The target is a bacterial RidA family protein: MPNGQVPESFADQCHAVWRNILAILNAAGMPPTNIVKLTTFLTDREQATLNGEIRREYLVDHQPAITVMVAQTLTAPWLLEIEAIAMA

The starting design is an antibody Fv: VH: QVQLVQSGAEVKKPGASVKVSCKGSGYTFNWNFIHWVRQAPGQRLEWIGEILPGSSYKYYNQKFKGRVTLTVDISASTAYMELSSLRSEDTAVYYCARLTLIIGYSGFLDVWGQGTLVTVSS VL: DVVMTQSPLSLPVTPGEPASISCRSSQSLLNSNGNSYLNWYLQKPGQSPQLLIYGASNRASGVPDRFSGSGSGTDFTLKISRVEAEDVGVYYCMQTFDFPLTFGQGTKVEIK

Folding the sequences together gives this model.
């Protein structure tokens, strides 16, 4: 959802998170290829494969340092949180 | 300067397909969404869908179920909208537009192409 | 789909006088972050639409300060404090809260 409303499915939530990352990068004048580190928190290990597939849609051939772990998010019903570190 | 330049007007018969091109310049094509919007004569603007050129991500208005395809050619910095099984009701000006994303907001369409008139008549 | 309803649909104005356009959505456009996901566009005769206002009340770069937007949730207003001849065209509100993105019917502003 473009509005920040929490989507029901994991895939839709994952895309919403990536849209927000793109907005932040754009405000800083950076492409996704400036990302050097991604840290992803999932509420369910069963989502790890789909998380990776969607990440590759946005990063394509770019390979930052990546950590994925299982944790609870602060705000239900979010099924994931992603943070990124970027360098120009 | 940032520009979106569209292909020229087209006249089609019912049942045919049309493919409209939208070439971007003056900005990073890969990481800015391109939206497609149409306007039939005397009607409101109607959203068709969006595509992120540097990824596989696309999303379509369900109204166009199965008839619209959005694609890109990255090396040419060009987006395409193909609409199939054309009907007279598809006669419209078709626009491409670039989305500017804003932190904490969905963004806005800030740069528009000049429009492509597609006329569907028997 | 979120239905956007504008009024009036036709607005003849005298230059130098104010104009006001209303836009109402079938559901709230207010996000938990406090922003209302509503943009205003002007389509001048023979031209592509151009952005005037985003987030209900923020003027886009280069837009004169005679344009102002207000409202939240479901009811929004675009005001032109002193209409000029260059302001003629069709004004659209657009919601960006939910897919599909939808526009109002348009308000044709013209000089009488």
């Amino acid at each position: 959802m473009p509005n920040g409303q929490v989507p029901e499915s994991f895939a839709d939530q994952c895309h919403a998170v990536w849209r927000n990352i793109l907005a932040i990068l754009n405000a800083a004048g950076m492409p996704p290829t400036n990302i050097v580190k991604l840290t992803t928190f999932l509420t369910d290990r069963e989502q790890a494969t789909l998380n990776g597939e969607i990440r590759r849609e946005y990063l394509v051939d770019h390979q930052p340092a990546i950590t994925v772990m299982v944790a609870q998010t602060l705000t239900a019903p979010w099924l994931l949180e992603i943070e990124a570190i970027a360098m120009a | 300067q940032v520009q979106l330049v569209q292909s020229g007007a087209e006249v089609k018969k019912p049942g045919a397909s049309v493919k409209v091109s939208c070439k971007g310049s003056g900005y990073t094509f890969n990481w800015n969404f391109i939206h497609w919007v149409r306007q039939a004569p005397g009607q409101r603007l109607e959203w068709i869908g969006e595509i992120l050129p540097g990824s596989s991500y696309k999303y379509y208005n369900q109204k166009f179920k199965g008839r619209v395809t959005l694609t890109v050619d990255i090396s040419a910095s060009t987006a395409y909208m193909e609409l199939s099984s054309l009907r007279s009701e598809d006669t419209a000006v078709y626009y491409c537009a670039r989305l500017t994303l804003i932190i904490g907001y969905s963004g806005f369409l800030d740069v528009w192409g000049q429009g492509t008139l597609v006329t569907v008549s028997s | 789909d979120v239905v956007m309803t504008q009024s009036p649909l036709s607005l003849p104005v005298t230059p130098g006088e104010p104009a006001s356009i209303s836009c109402r959505s079938s559901q709230s456009l207010l996000n938990s972050n406090g922003n209302s996901y509503l943009n205003w566009y002007l389509q001048k005769p023979g031209q592509s639409p151009q952005l005037l206002i985003y987030g209900a009340s923020n003027r886009a770069s280069g837009v004169p300060d005679r344009f102002s937007g207000s409202g939240s949730g479901t009811d929004f207003t675009l005001k032109i404090s002193r209409v000029e001849a260059e302001d003629v065209g069709v004004y659209y509100c657009m919601q960006t809260f939910d897919f599909p993105l939808t526009f109002g019917q348009g308000t044709k502003v013209e000089i009488k």

The site combines the target's N-terminal loop, a helix carrying His15, Arg19 and several nonpolar residues, and a patch around Pro32, Glu57 and Tyr58. Binder residues are prefixed H: (heavy chain) or L: (light chain), and unprefixed residues are the target's. Numbering is sequential along each chain.

Every structure and outcome here comes from computation, not from measurement. Each variant is built on and compared with the working design, the best so far.

What does H:p.Leu101Val do, given that this CDR-H3 leucine rests against Arg19, Leu22 and Ala23?

Prediction: The modelled interaction gets weaker, and leucine stays. No reliable pose emerges, but valine, shorter and branched near the backbone, may fail to reach the helix.

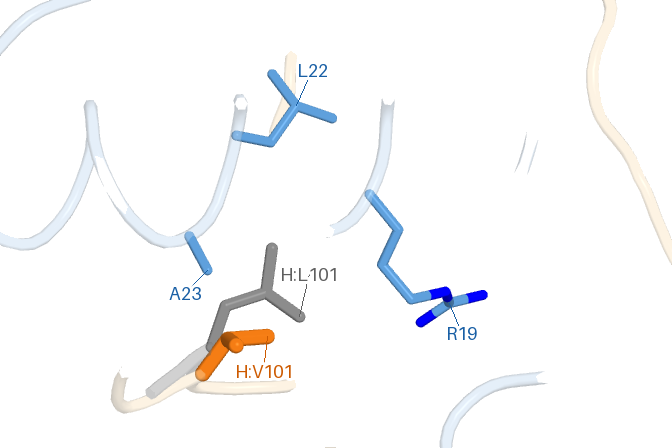
H:p.Leu101Val overlaid on the earlier pose, with the old side chain gray, the new one orange and target Arg19, Leu22 and Ala23 blue. Here and below, any dashes link polar atoms that lie close in one sampled model; the discussion ignores those that don't recur across predictions.

How does H:p.Leu101Pro fare at the same helix contact?

Prediction: Predicted affinity is far lower, and the binding geometry is uncertain. Proline lacks a backbone NH and restricts the chain, so it may distort the loop as well as losing leucine's reach.

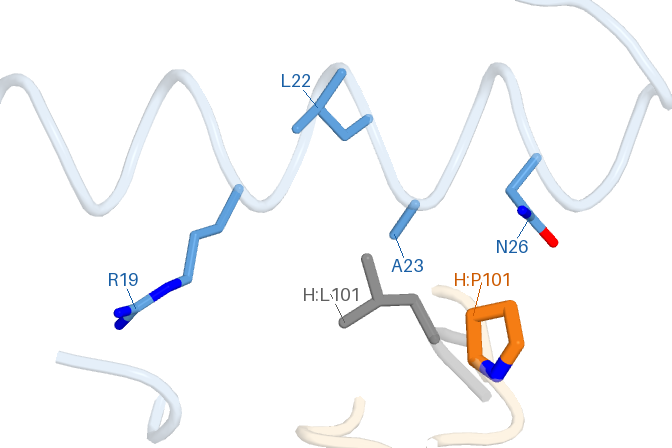
H:p.Leu101Pro beside target Arg19, Leu22, Ala23 and Asn26.

What happens when H:p.Leu101Tyr replaces that leucine with an aromatic residue?

Prediction: The variant greatly underperforms in silico and cannot be placed with confidence. Tyrosine may be too bulky or polar here. Leucine remains.

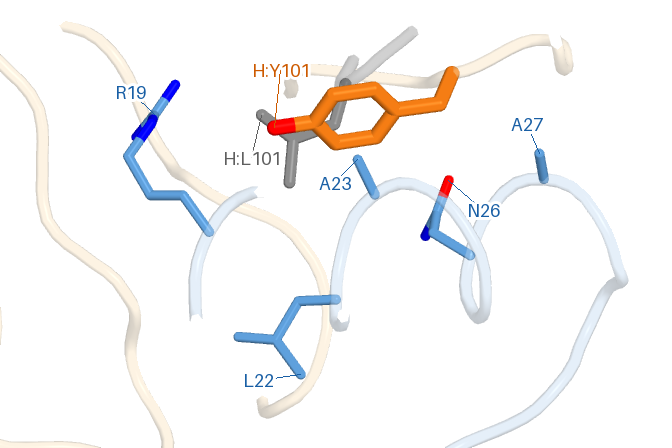
H:p.Leu101Tyr beside target Arg19, Leu22, Ala23 and Ala27.

In CDR-H2, H:Ser56 hydrogen-bonds to Glu57. What follows from H:p.Ser56Arg?

Prediction: Predicted affinity is higher, and the change is kept. Arginine lies against Glu57, and their backbones share a hydrogen bond. Elsewhere, H:Tyr57 gains Tyr58 and the light chain gains Gly4, while H:Trp31 loses Tyr58 and H:Ser55 loses Glu57. Opposite charges may help, although no salt bridge appears.

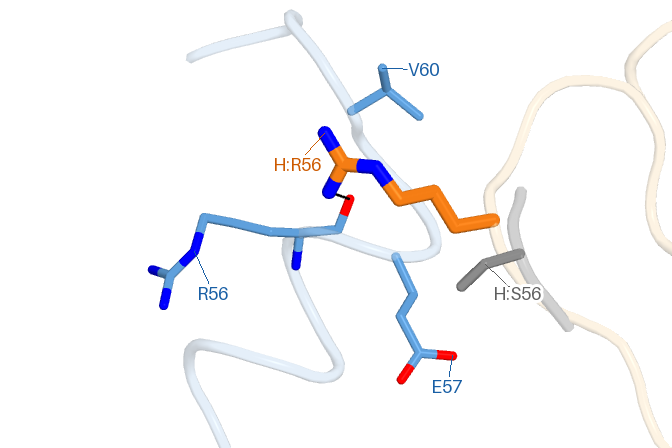
H:p.Ser56Arg with target Arg56, Glu57 and Val60.

L:Asn31 touches Gly4 and hydrogen-bonds to the backbone of Asn3 and Gly4. What does L:p.Asn31Asp do?

Prediction: Predicted affinity is about the same, so asparagine stays. Aspartate still touches Gly4 but loses both hydrogen bonds, suggesting that they contribute little overall.

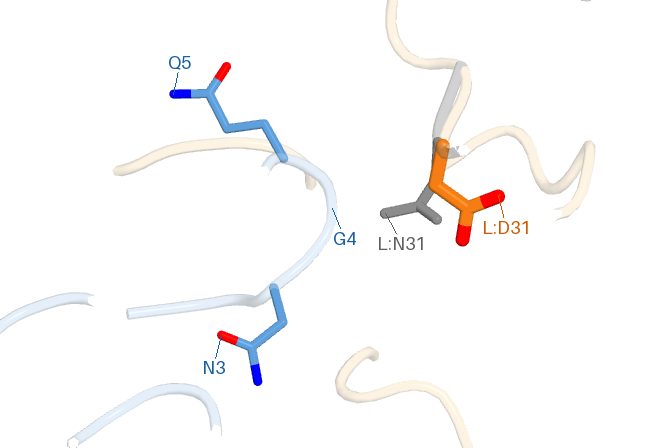
L:p.Asn31Asp with target Asn3, Gly4 and Gln5.

H:His35 has no persistent contact with the target. How does H:p.His35Thr fare?

Prediction: The change is expected to reduce affinity and is dropped. Threonine makes no lasting contact either, yet three light-chain residues lose interactions with Gly4. The histidine may support the arrangement of the binding loops.

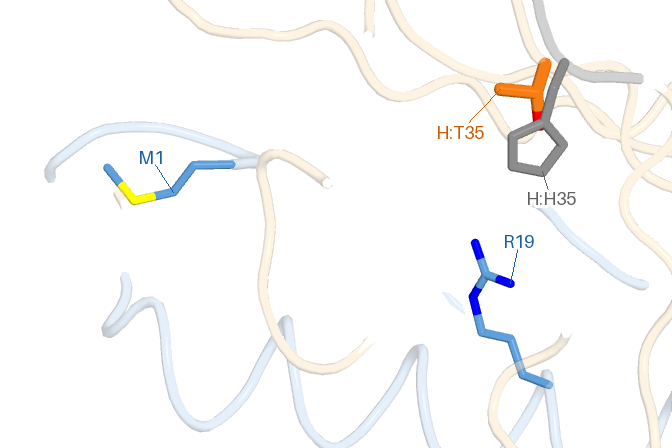
H:p.His35Thr with target Met1 and Arg19.

H:Trp31 lies against Pro31 and Pro32, and H:Tyr57 against His15 and Tyr58. What comes of H:p.Trp31Ser + H:p.Tyr57Met?

Prediction: The modelled interaction gets much weaker, with no dependable pose, and neither change is kept. Losing aromatic surface is a plausible cause, but the two effects cannot be separated.

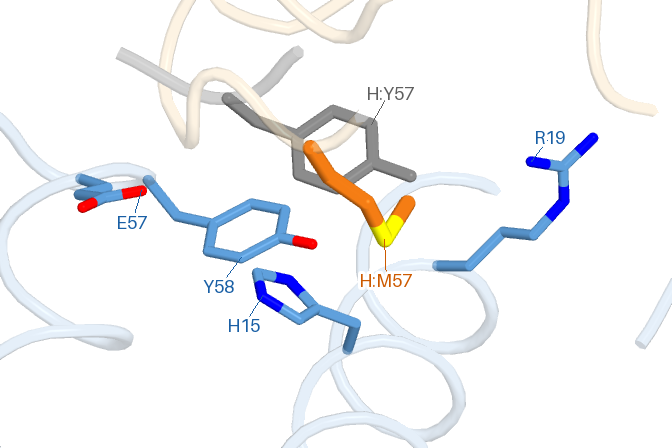
H:p.Tyr57Met with target His15, Arg19, Glu57 and Tyr58.

What about H:p.Tyr57Trp + H:p.Leu101Asn, which replaces the same tyrosine and the leucine touching Leu22 and Ala23?

Prediction: The pair underperforms in silico and is set aside. The binder shifts, with tryptophan meeting His15, Ala16 and Arg19, and asparagine touching Ala23 and Ala27 and hydrogen-bonding to Asn26. CDR-H1 also bonds to Asn26, but contacts with Leu22, Tyr58 and the Glu57 backbone are lost. These losses may outweigh the gains, though neither change can be blamed alone.

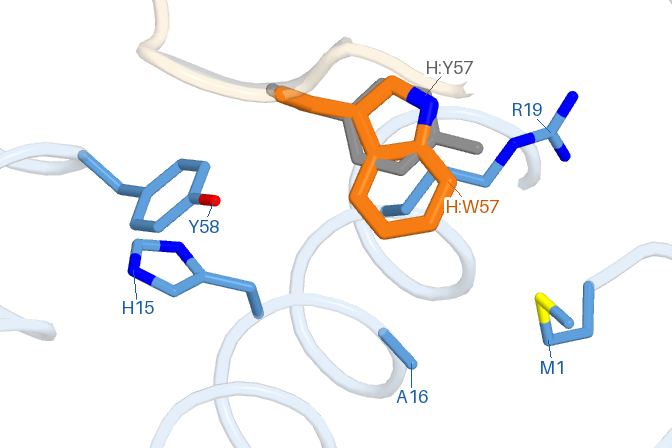
H:p.Tyr57Trp, with the old binder overlaid on the new pose, beside target His15, Ala16, Arg19 and Tyr58.

H:Gly107 makes no consistent target contact. What does adding a side chain through H:p.Gly107Glu do?

Prediction: Predicted affinity is lower, and glycine stays. Glutamate touches Pro2 and forms a salt bridge with Arg19, but H:Leu101 loses Leu22, H:Ile103 loses Ala27 and L:Asn31 loses its bond to Gly4. Arg19 already pairs with H:Glu50, so a second partner may not repay the disturbed packing.

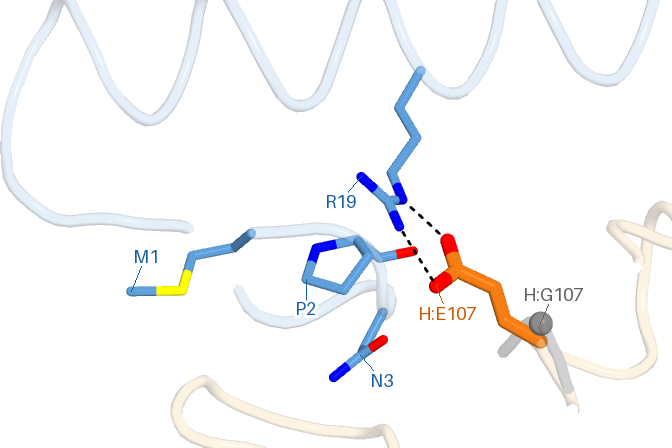
H:p.Gly107Glu with target Met1, Pro2, Asn3 and Arg19.

How does H:p.Trp31Tyr fare where tryptophan meets Pro31 and Pro32?

Prediction: The modelled interaction is about as strong as before, and the change is not adopted. Tyrosine keeps Pro32 and hydrogen-bonds to the Tyr58 backbone, perhaps offsetting the loss of Pro31 and of light-chain packing against Gly4.

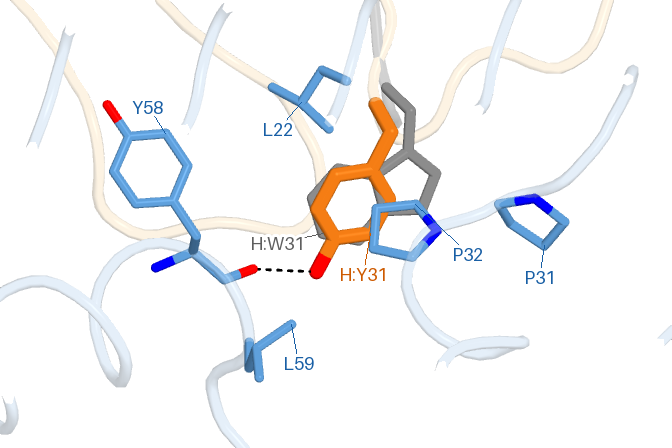
H:p.Trp31Tyr with target Pro31, Pro32 and Tyr58.

And how does H:p.Trp31Phe fare against those prolines?

Prediction: This variant outperforms in silico and becomes the working design. Phenylalanine touches only Pro32, so the contacts alone do not explain the gain. A compact ring may fit well without the cost of burying a polar group.

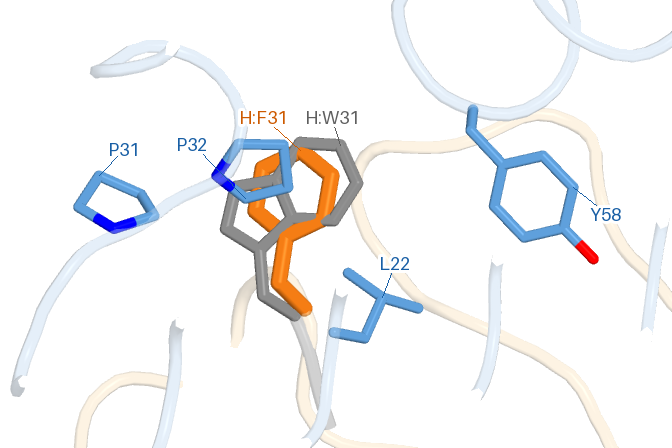
H:p.Trp31Phe with target Leu22, Pro31, Pro32 and Tyr58.

L:Phe99 sits against Met1 and Pro2. What results from L:p.Phe99Trp?

Prediction: Predicted affinity is much lower, so phenylalanine remains. Tryptophan touches the same residues, leaving the drop unexplained by contacts. Its larger ring may strain the surrounding loops.

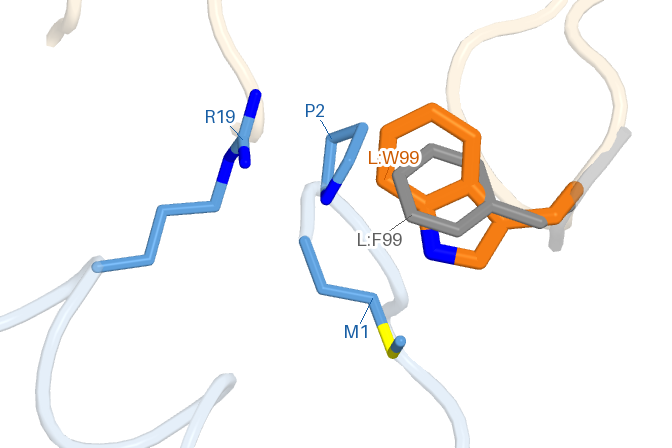
L:p.Phe99Trp with target Met1, Pro2 and Arg19.

H:Ser55 now touches Tyr58. What is the effect of H:p.Ser55Ile?

Prediction: The change is expected to reduce affinity sharply and is discarded. No trustworthy pose is available, but a larger side chain may crowd this part of CDR-H2.

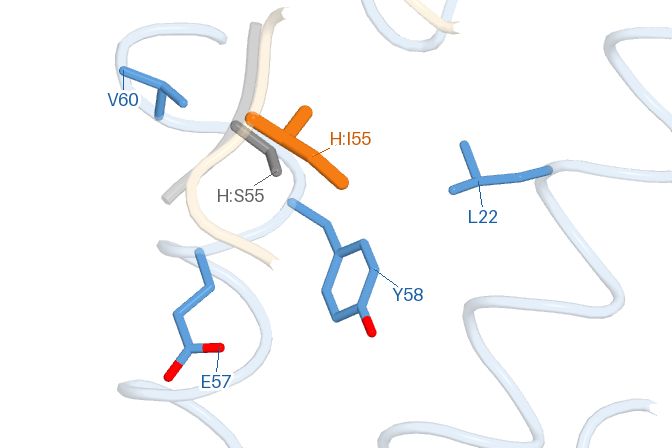
H:p.Ser55Ile with target Leu22, Glu57, Tyr58 and Val60.

In CDR-L3, L:Thr96 and L:Asp98 only graze Pro2. What does L:p.Thr96Val + L:p.Asp98Gln do?

Prediction: The modelled interaction gets stronger, and both changes carry forward. Contact with Pro2 stays marginal, and glutamine also brushes Gln5, which hardly explains the result. Altered loop shape or removal of a negative charge might help, but neither change is tested alone.

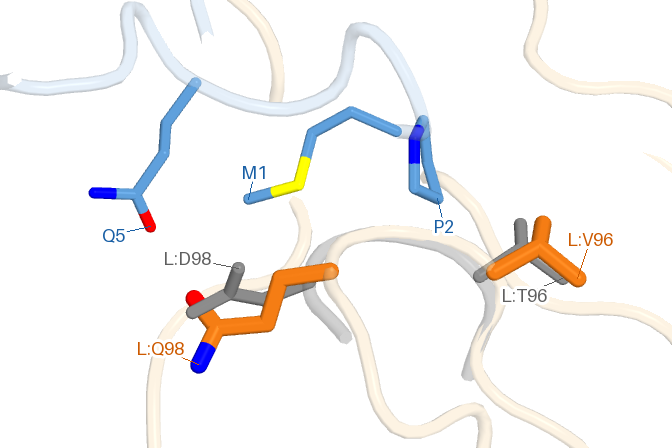
L:p.Thr96Val + L:p.Asp98Gln with target Met1, Pro2 and Gln5.

What happens when H:p.Ser55Arg replaces the serine beside Tyr58?

Prediction: The variant underperforms in silico by a wide margin, and serine stays. Arginine reaches Glu57, Tyr58 and Val60 and hydrogen-bonds to the Tyr58 backbone, and further contacts appear elsewhere. These gains do not account for the outcome. Together with isoleucine, the result suggests that this position needs a small residue.

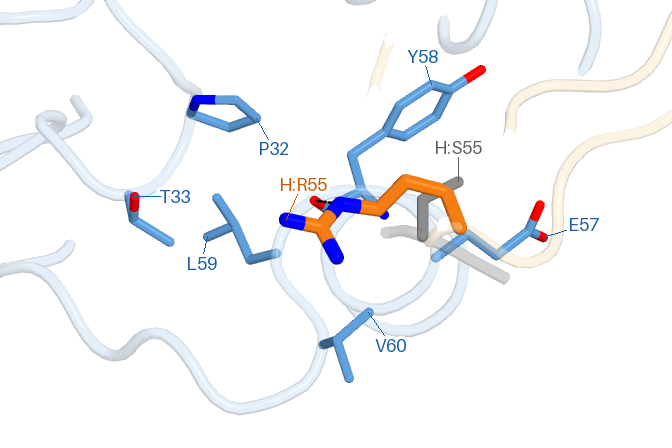
H:p.Ser55Arg with target Pro32, Glu57, Tyr58 and Val60.

H:Ile103 lies against Ala23, Ile24 and Ala27. How does H:p.Ile103Trp fare?

Prediction: Predicted affinity is lower, and isoleucine is retained. Tryptophan contacts only Ile24, perhaps because its broad, rigid ring follows the helix surface less closely.

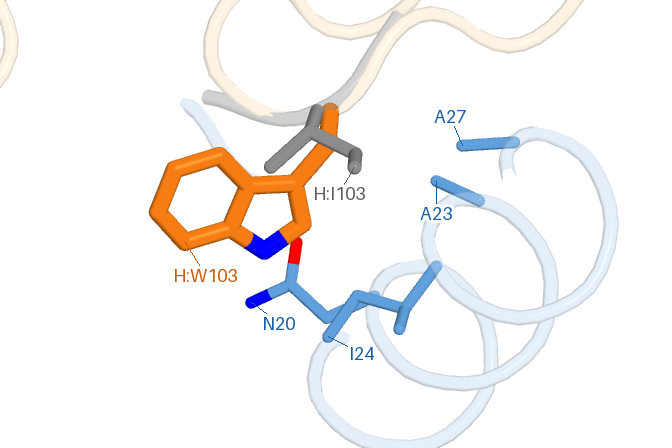
H:p.Ile103Trp with target Asn20, Ala23, Ile24 and Ala27.

The best design overall carries H:p.Trp31Phe + H:p.Ser56Arg + L:p.Thr96Val + L:p.Asp98Gln. Its predicted affinity is far higher than that of the start, and its interface is modelled with confidence.

Its sequence is: VH: QVQLVQSGAEVKKPGASVKVSCKGSGYTFNFNFIHWVRQAPGQRLEWIGEILPGSRYKYYNQKFKGRVTLTVDISASTAYMELSSLRSEDTAVYYCARLTLIIGYSGFLDVWGQGTLVTVSS VL: DVVMTQSPLSLPVTPGEPASISCRSSQSLLNSNGNSYLNWYLQKPGQSPQLLIYGASNRASGVPDRFSGSGSGTDFTLKISRVEAEDVGVYYCMQVFQFPLTFGQGTKVEIK

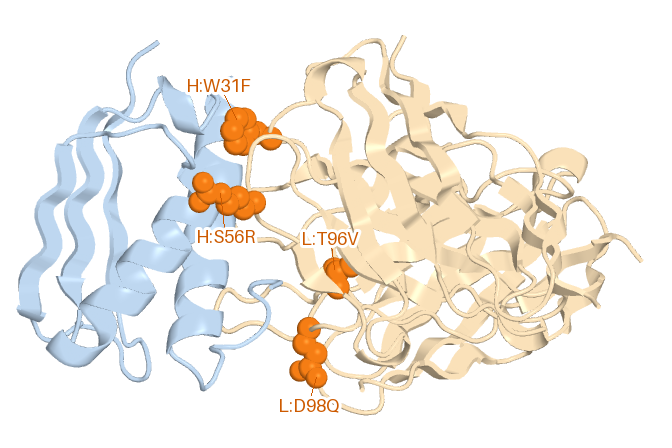
The final complex, with the target pale blue, the binder pale orange and side chains that differ from the start as orange spheres.

Against this target, the predictions favor medium-sized aliphatic side chains on the helix: H:Leu101 against Arg19, Leu22 and Ala23, and H:Ile103 against Ala23, Ile24 and Ala27. H:Phe33 and the H:Glu50 salt bridge also engage Arg19, though neither is varied. Around Pro32, Glu57 and Tyr58, they favor phenylalanine at H:31, a small serine at H:55 and arginine at H:56, with H:Leu52 and H:Tyr57 supplying further packing.

The target's N-terminal loop is met by L:Asn31, L:Tyr37, L:Phe97 and L:Phe99, and the predictions favor the pair L:Val96 and L:Gln98 alongside them. They argue against extra bulk at H:55, H:103 and L:99, against the tested replacements of H:Leu101, and for keeping H:His35 and H:Gly107 despite their lack of steady contact. Added contacts alone are a poor guide to predicted affinity here, where side-chain fit appears to matter more.